# Antibody Fv designs against Protein TAPETUM DETERMINANT 1

Target, Protein TAPETUM DETERMINANT 1: MCLAGNGKMEPNRIWGEKCSKSDIVINQGPTAPLPSGIPTYTVEIMNMCVSGCDISGIHLRCGWFSSARLINPKVFKRLRYNDCLVNDGRPLINGATISFQYANTFLYPLSVSSVICV

Starting Fv, numbered sequentially along each chain: VH: QVQLQQSGPRLVRPSQTLSLTCAISGDSVTNTFALWSWIRQSPSRGLEWLGRTEYNTRWWDDYAVSVKSRITVNPDTSRNQFTLQLNSVTPEDTALYYCARFVYDIARGGGLRDYWGQGTLVTVSS VL: QSALTQPASVSGSPGQSITISCTGTSSVTIEGDDVSWYQQHPDKAPKVLLYELSRRPSGVSSRFSGSKSGNTASLTISGLQAEDQADYHCSSTDDNNLEVFGGGTKLTVL

This is the structural model for those sequences.
Amino acid sequence: MCLAGNGKMEPNRIWGEKCSKSDIVINQGPTAPLPSGIPTYTVEIMNMCVSGCDISGIHLRCGWFSSARLINPKVFKRLRYNDCLVNDGRPLINGATISFQYANTFLYPLSVSSVICV
Amino acid sequence: QVQLQQSGPRLVRPSQTLSLTCAISGDSVTNTFALWSWIRQSPSRGLEWLGRTEYNTRWWDDYAVSVKSRITVNPDTSRNQFTLQLNSVTPEDTALYYCARFVYDIARGGGLRDYWGQGTLVTVSS
Amino acid sequence: QSALTQPASVSGSPGQSITISCTGTSSVTIEGDDVSWYQQHPDKAPKVLLYELSRRPSGVSSRFSGSKSGNTASLTISGLQAEDQADYHCSSTDDNNLEVFGGGTKLTVL
């Protein structure tokens, strides 16, 4: 069994639940630096709900996330310390991926903090 | 350079509301790279984080589960300060109360709690 | 009951190295480098010694160092000096983005 991406089978999926945080998978990796030499990272956030659900209100733990490269705030933005909003809170359709790049001297750990099942 | 000056009563009766103020100089309570926190200390419990407020586009609050039903942290931009309000106090709320700043280290991407108020010993008794 | 467990007291002689531990309880997993250490002398507010696990603010002696193994963070003080006698507190963040502190450790310099 392959456990790539967030890599884990989530044991806490509750019977009858429309969706869970584990249905949102985050991958990120380094990409080509900016001309200034600042490293960049590409983030992909995917809705992998096996029952076909759409998922909205996706918030991530993101620390003091910041980027030297501007990111469309409708795609990803930090609301407050350690609370970043994905897709402006709009539903990420089942099977869809949203992505962006950020620039910083290090990779920000990102994890799902909350979702709203549609 | 940054200074946090606390004020408020030192004796509060049970069931009343404890109110403390933290005045900020050398920074703004609306600094979007800072969190403004209240922390208390007692011999039996050690340091206990109570809650914080922060500004980014609007005000945000976070509170410890143990006090969440009774606590409010209020910013005041015109006076550049923030207050602690703890309702329905009991003798178990007797403690030394601190305000503190948690600030973003823009060079490293993390944060640190670099300034603390002087502390206010609050006694809750009849 | 602290979310982070520290020994109640530690002692050492001048010139020795000592280590103070900070272990997450069942309700707190210390993630990544999210650990801070504070020194507190009697009748004074805590002062940050280390943040982001091992980073020293300006003015903090290099005798103070931090590390982590599993769910236990460690503060090491090398070359122990009389002025190091104080209380030491660790802190981290729980899964709900709330700050938590250890119970504190009293260091006595013999």

All structures and binding outcomes are computed predictions; none comes from experiment.

## 1. VH p.Leu35Ile + p.Arg52His

VH Leu35 in CDR-H1 rests against target Trp64 and Tyr81, while VH Arg52 in CDR-H2 grazes Tyr81. Following these replacements, the Fv is predicted to bind about as tightly as the starting sequence, which remains the parent sequence. Ile35 keeps both aromatic contacts, probably because it is similarly hydrophobic, and His52 makes no lasting contact.

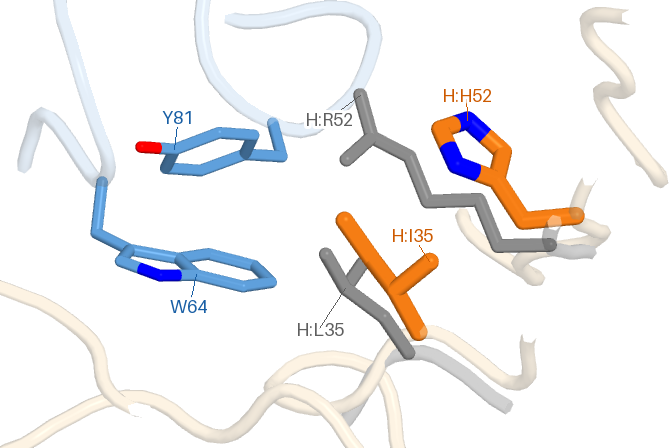
VH p.Leu35Ile + p.Arg52His near target Trp64 and Tyr81, with old side chains gray, new ones orange and target residues blue. Here and below, any dashes link polar atoms that lie close in one sampled model; the description keeps to bonds found in a majority of the models.

## 2. VH p.Tyr104Phe

VH Tyr104 in CDR-H3 lies against target Trp64 and hydrogen-bonds to Ser66 and Tyr108. As we read the prediction, the replacement is a gain for binding, and this design becomes the parent sequence. Phe104 keeps only the Trp64 contact, suggesting that the ring matters more than the hydroxyl, whose hydrogen bonds may do little to repay its removal from water.

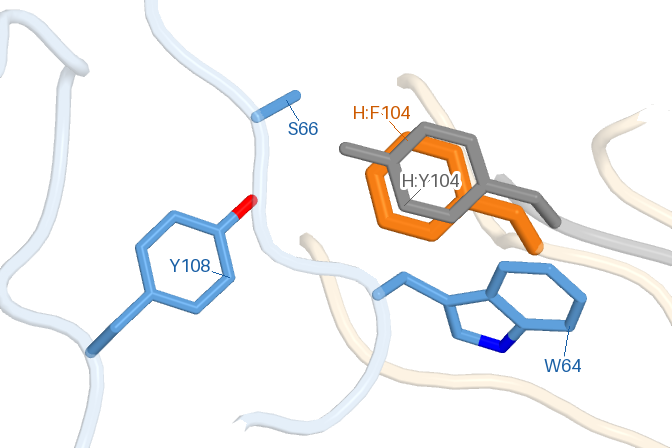
VH p.Tyr104Phe with target Trp64, Ser66 and Tyr108.

## 3. VH p.Thr32Tyr + p.Trp60Asp

VH Thr32 in CDR-H1 brushes target Trp64 and Arg78. VH Trp60 in CDR-H2 covers target Leu79 and Arg80 and hydrogen-bonds to the Leu79 backbone. Computationally, this design binds less favorably than the parent sequence. In a different pose, Tyr32 meets target Ser67, Ala68 and Leu70, and Asp60 pairs with target Lys77. Lost indole packing may contribute, but neither replacement is isolated.

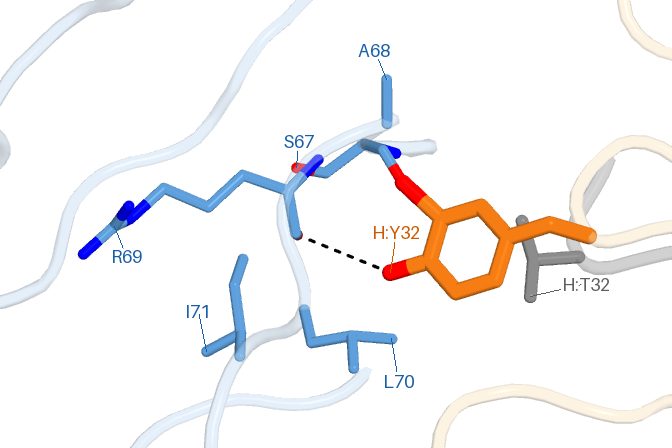
VH p.Thr32Tyr with target Ser67 to Ile71, the old binder superposed on the new pose.

## 4. VH p.Phe33Trp + p.Asn56Asp

VH Phe33 in CDR-H1 lightly touches target Trp64 and Arg78. VH Asn56 in CDR-H2 contacts target Leu79 and hydrogen-bonds to the Arg78 and Leu79 backbone. According to the structural model, the pair decreases binding. Trp33 leans on target Trp64 and Asp56 forms a salt bridge with target Arg78, but VH positions 56 and 60 lose their bonds to the target backbone. VH Arg52 also approaches the like-charged target Arg80. Either effect could outweigh the new contacts.

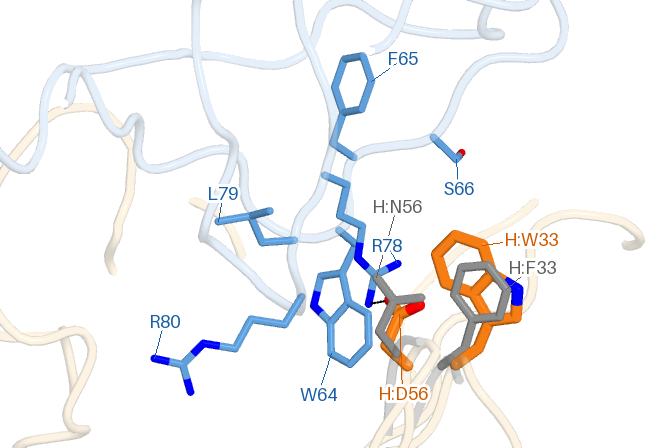
VH p.Phe33Trp + p.Asn56Asp with target Trp64, Arg78, Leu79 and Arg80.

## 5. VH p.Glu54Asn

VH Glu54 in CDR-H2 sits against target Arg80 and Tyr81 and hydrogen-bonds to the Tyr81 backbone. Note that the replacement is expected to weaken the complex greatly. No reliable pose emerges, so new contacts cannot be assigned. The shorter, neutral asparagine may lack the reach or charge that this basic segment requires.

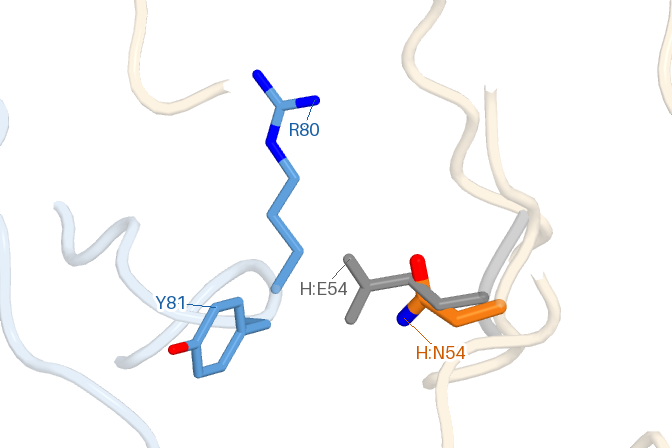
VH p.Glu54Asn superposed on the earlier pose, with target Arg80 and Tyr81.

## 6. VL p.Asp33Asn

VL Asp33 in CDR-L1 has no persistent target contact. The variant is predicted to keep roughly the affinity of the parent sequence and is not retained. Asn33 also stays clear of the target, which probably explains why removing the charge matters little.

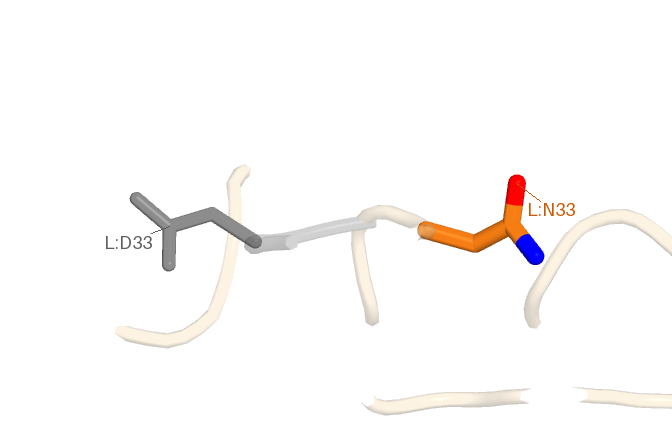
VL p.Asp33Asn, the old binder superposed on the new pose, with no target residue close enough to draw.

## 7. VH p.Thr32Tyr + p.Trp60Phe

VH Thr32 skims target Trp64 and Arg78, while VH Trp60 lies over target Leu79 and Arg80 and bonds to the Leu79 backbone. Following these replacements, the Fv is predicted to bind far less tightly. It cannot be placed with confidence. Phenylalanine lacks the indole's breadth and hydrogen-bond donor, but Tyr32, shared with design 3, could also be responsible.

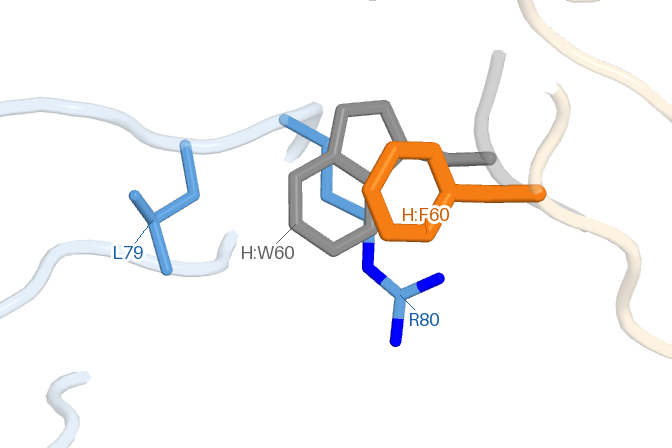
VH p.Trp60Phe with target Leu79 and Arg80.

## 8. VH p.Leu35Asp

VH Leu35 nestles against target Trp64 and Tyr81. We read the prediction as a large loss for binding, with no dependable pose. Since isoleucine is tolerated here, the likely cause is a charge placed where the aromatic rings favor a hydrophobic neighbor.

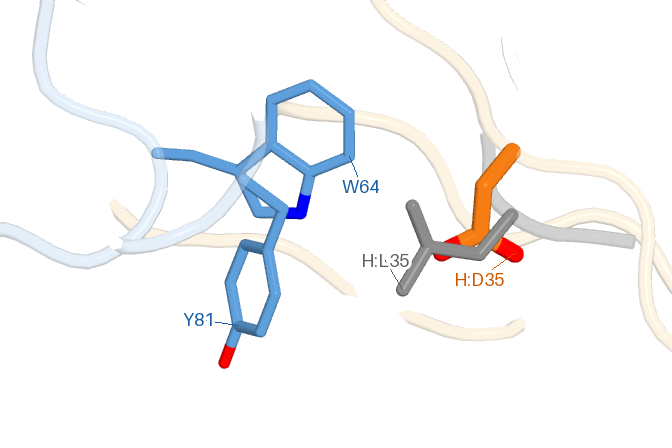
VH p.Leu35Asp with target Trp64 and Tyr81.

## 9. VH p.Gly110Gln + VL p.Asn97Gln

VH Gly110 in CDR-H3 grazes target Trp64, and VL Asn97 in CDR-L3 touches and hydrogen-bonds to target Asn82. Computed binding compares unfavorably with the parent sequence. Gln110 makes no stable contact, while Gln97 bonds to target Arg61 and Asn82. The pose shifts, adding contacts elsewhere but removing the packing of VH Glu54 and VH Phe102 against target Tyr81. Either larger side chain might disturb the fit.

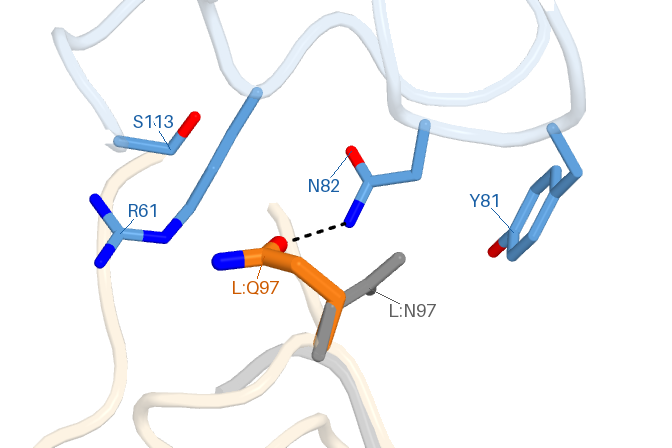
VL p.Asn97Gln with target Arg61, Tyr81, Asn82 and Ser113.

## 10. VH p.Trp36Gln + VL p.Asp33Asn

Neither VH Trp36 in CDR-H1 nor VL Asp33 consistently touches the target. According to the structural model, the pair increases binding, and this design becomes the parent sequence. The pose shifts, and VL Asn33 hydrogen-bonds to target Arg61. Target Arg78 gains a hydrogen bond with the VH Thr32 backbone, packing with VH Phe33 and a salt bridge with VH Glu54, while VH Phe102 leaves target Trp64 and Tyr81.

Because the VL replacement alone is neutral in design 6, VH Gln36 appears to contribute, by itself or in combination. It makes no steady target contact and may act indirectly by repositioning nearby loops.

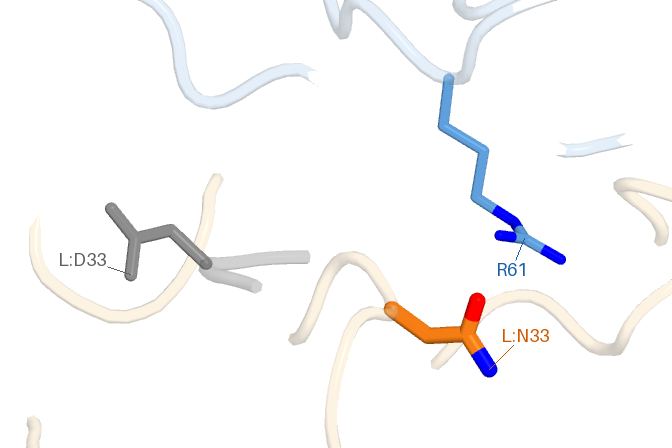
VL p.Asp33Asn with target Arg61, the old binder superposed on the new pose.

## 11. VL p.Gly32Asp

VL Gly32 in CDR-L1 brushes target Arg61 and Ser111. Note that the replacement is expected to leave the strength of the complex about unchanged, so the parent sequence stands. Asp32 forms a salt bridge with target Lys8. This may be offset by the loss of those from VH Glu54 to target Arg78 and from VL Asp95 to target Arg61.

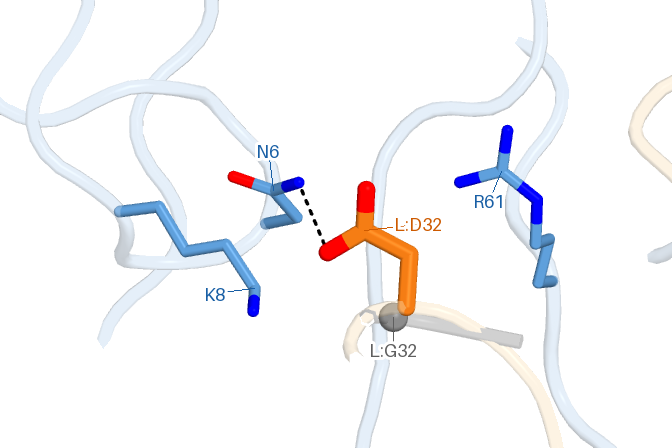
VL p.Gly32Asp with target Asn6, Lys8 and Arg61.

## 12. VH p.Phe104Trp + p.Gly109Thr

In CDR-H3, VH Phe104 rests on target Trp64, and VH Gly109 just reaches target Thr105. The variant is predicted to lose affinity. Trp104 still meets Trp64, but Thr109 has no lasting contact. VH Leu112, VH Glu54 and VL Asn33 lose interactions with target Trp64, Arg78 and Arg61, respectively. Added bulk at either position may distort the loop.

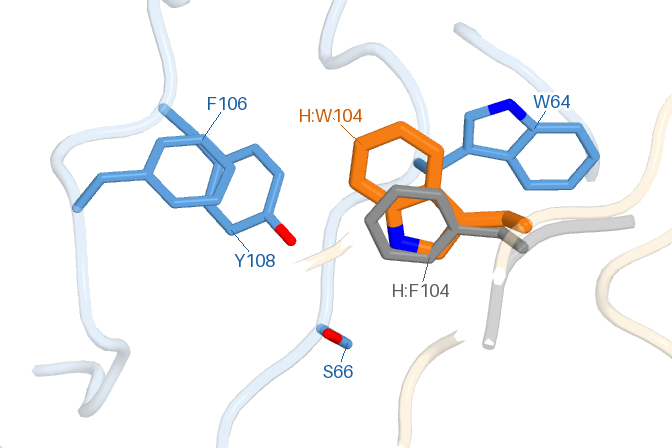
VH p.Phe104Trp with target Trp64, Ser66, Phe106 and Tyr108.

## 13. VH p.Arg113Lys

VH Arg113 in CDR-H3 makes no sustained target contact. Following the replacement, the Fv is predicted to bind about as tightly as the parent sequence, which is kept. Lys113 preserves the charge and likewise engages no target residue, consistent with a neutral exchange.

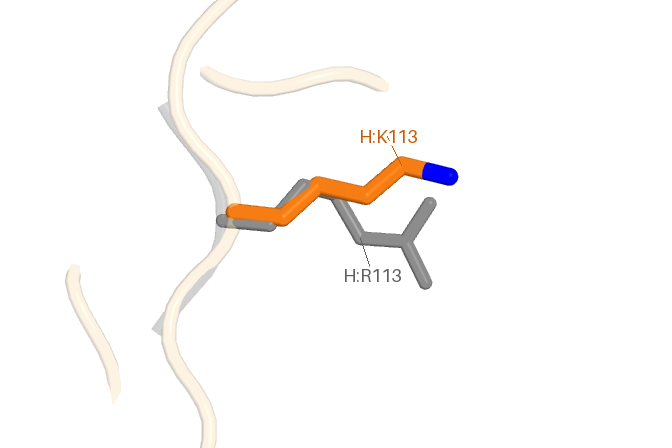
VH p.Arg113Lys, with no target residue close enough to draw.

## 14. VH p.Val29Ile + p.Ile106Pro

VH Val29 in CDR-H1 has no regular target contact, and VH Ile106 in CDR-H3 grazes target Ser66. We read the pair as making little difference to predicted binding, and it is not retained. Both new residues remain equally peripheral. The salt bridge from VH Glu54 to target Arg78 disappears, suggesting that it is dispensable.

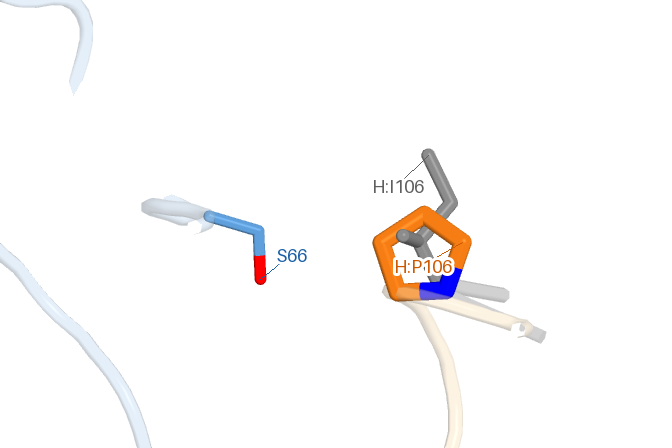
VH p.Ile106Pro with target Ser66.

## 15. VH p.Phe104Tyr

This replacement restores the starting residue where VH Phe104 contacts target Trp64. Computationally, the design binds comparably to the parent sequence, which keeps phenylalanine. Tyr104 retains the packing and hydrogen-bonds to target Tyr108, while VL Asn33 trades its bond to target Arg61 for contact with Pro109. The advantage of phenylalanine in design 2 therefore seems to depend on the surrounding sequence or pose.

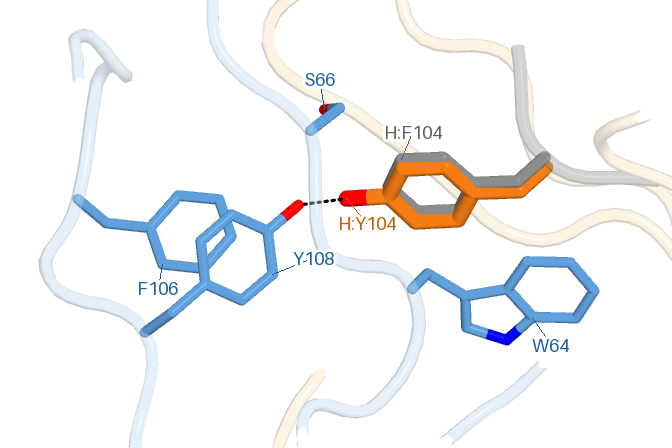
VH p.Phe104Tyr with target Trp64, Ser66, Phe106 and Tyr108.

## 16. VL p.Arg55Tyr

VL Arg55 in CDR-L2 lies against target Phe106. According to the structural model, the replacement decreases binding. Tyr55 still contacts Phe106, and although the salt bridge from VH Glu54 to target Arg78 is lost, neutral designs lose it too. The contacts thus leave the result unexplained; a lost cation–π attraction is one possibility.

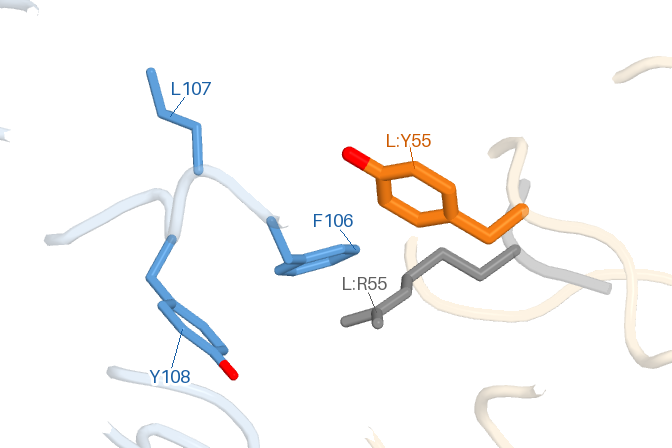
VL p.Arg55Tyr with target Phe106, Leu107 and Tyr108.

## 17. VH p.Ile106Pro + VL p.Glu31Tyr

VH Ile106 skims target Ser66, and VL Glu31 in CDR-L1 has no persistent contact. Note that the pair is expected to leave the complex about as stable, and it is not retained. Pro106 stays marginal, while Tyr31 settles against target Asn6 and Arg61. This packing may be balanced by lost polar bonds from VL Asn33 to target Arg61 and from VH Glu54 to target Arg78.

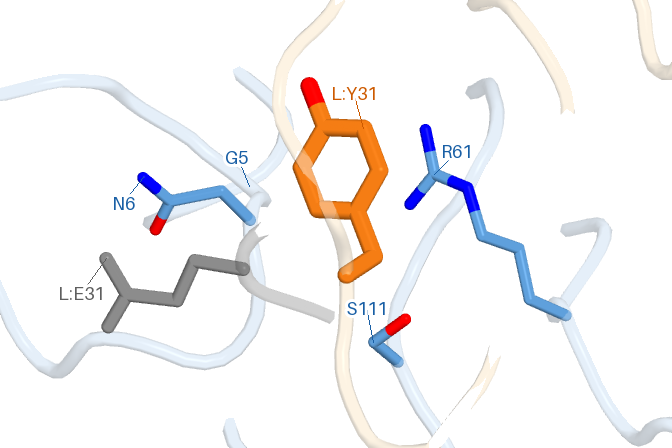
VL p.Glu31Tyr with target Gly5, Asn6, Arg61 and Ser111, the old binder superposed on the new pose.

## Final sequence and target preferences

Design 10 is the best overall, carrying VH p.Trp36Gln + VH p.Tyr104Phe + VL p.Asp33Asn. It is predicted to bind far better than the starting Fv, through a confidently modelled interface.

Final Fv: VH: QVQLQQSGPRLVRPSQTLSLTCAISGDSVTNTFALQSWIRQSPSRGLEWLGRTEYNTRWWDDYAVSVKSRITVNPDTSRNQFTLQLNSVTPEDTALYYCARFVFDIARGGGLRDYWGQGTLVTVSS VL: QSALTQPASVSGSPGQSITISCTGTSSVTIEGNDVSWYQQHPDKAPKVLLYELSRRPSGVSSRFSGSKSGNTASLTISGLQAEDQADYHCSSTDDNNLEVFGGGTKLTVL

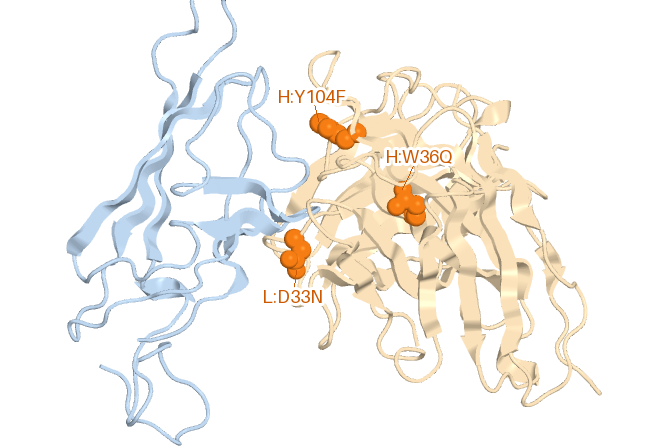
The final complex, with the target pale blue, the binder pale orange and side chains that differ from the start as orange spheres.

The predictions favor hydrophobic partners for target Trp64 and Tyr81: leucine or isoleucine at VH 35 meets both, while phenylalanine or tyrosine at VH 104 joins VH Leu112 against Trp64. Along target Arg78 to Tyr81, they favor keeping VH Glu54 and VH Asn56 for hydrogen bonds to the backbone and VH Trp60 for broad packing, with framework VH Asp62 pairing with Arg80. VL Asp95, Asn97 and Arg55 complete the site at target Arg61, Asn82 and Phe106, respectively, and VH Gln36 is favored alongside VL Asn33.

The predictions most strongly disfavor a negative charge at VH 35, a shorter neutral residue at VH 54, and phenylalanine at VH 60 combined with tyrosine at VH 32. Designs that enlarge the CDR-H3 glycines also fare worse, though always with a second replacement. New salt bridges or peripheral packing bring no predicted gain in these designs when they displace established bonds.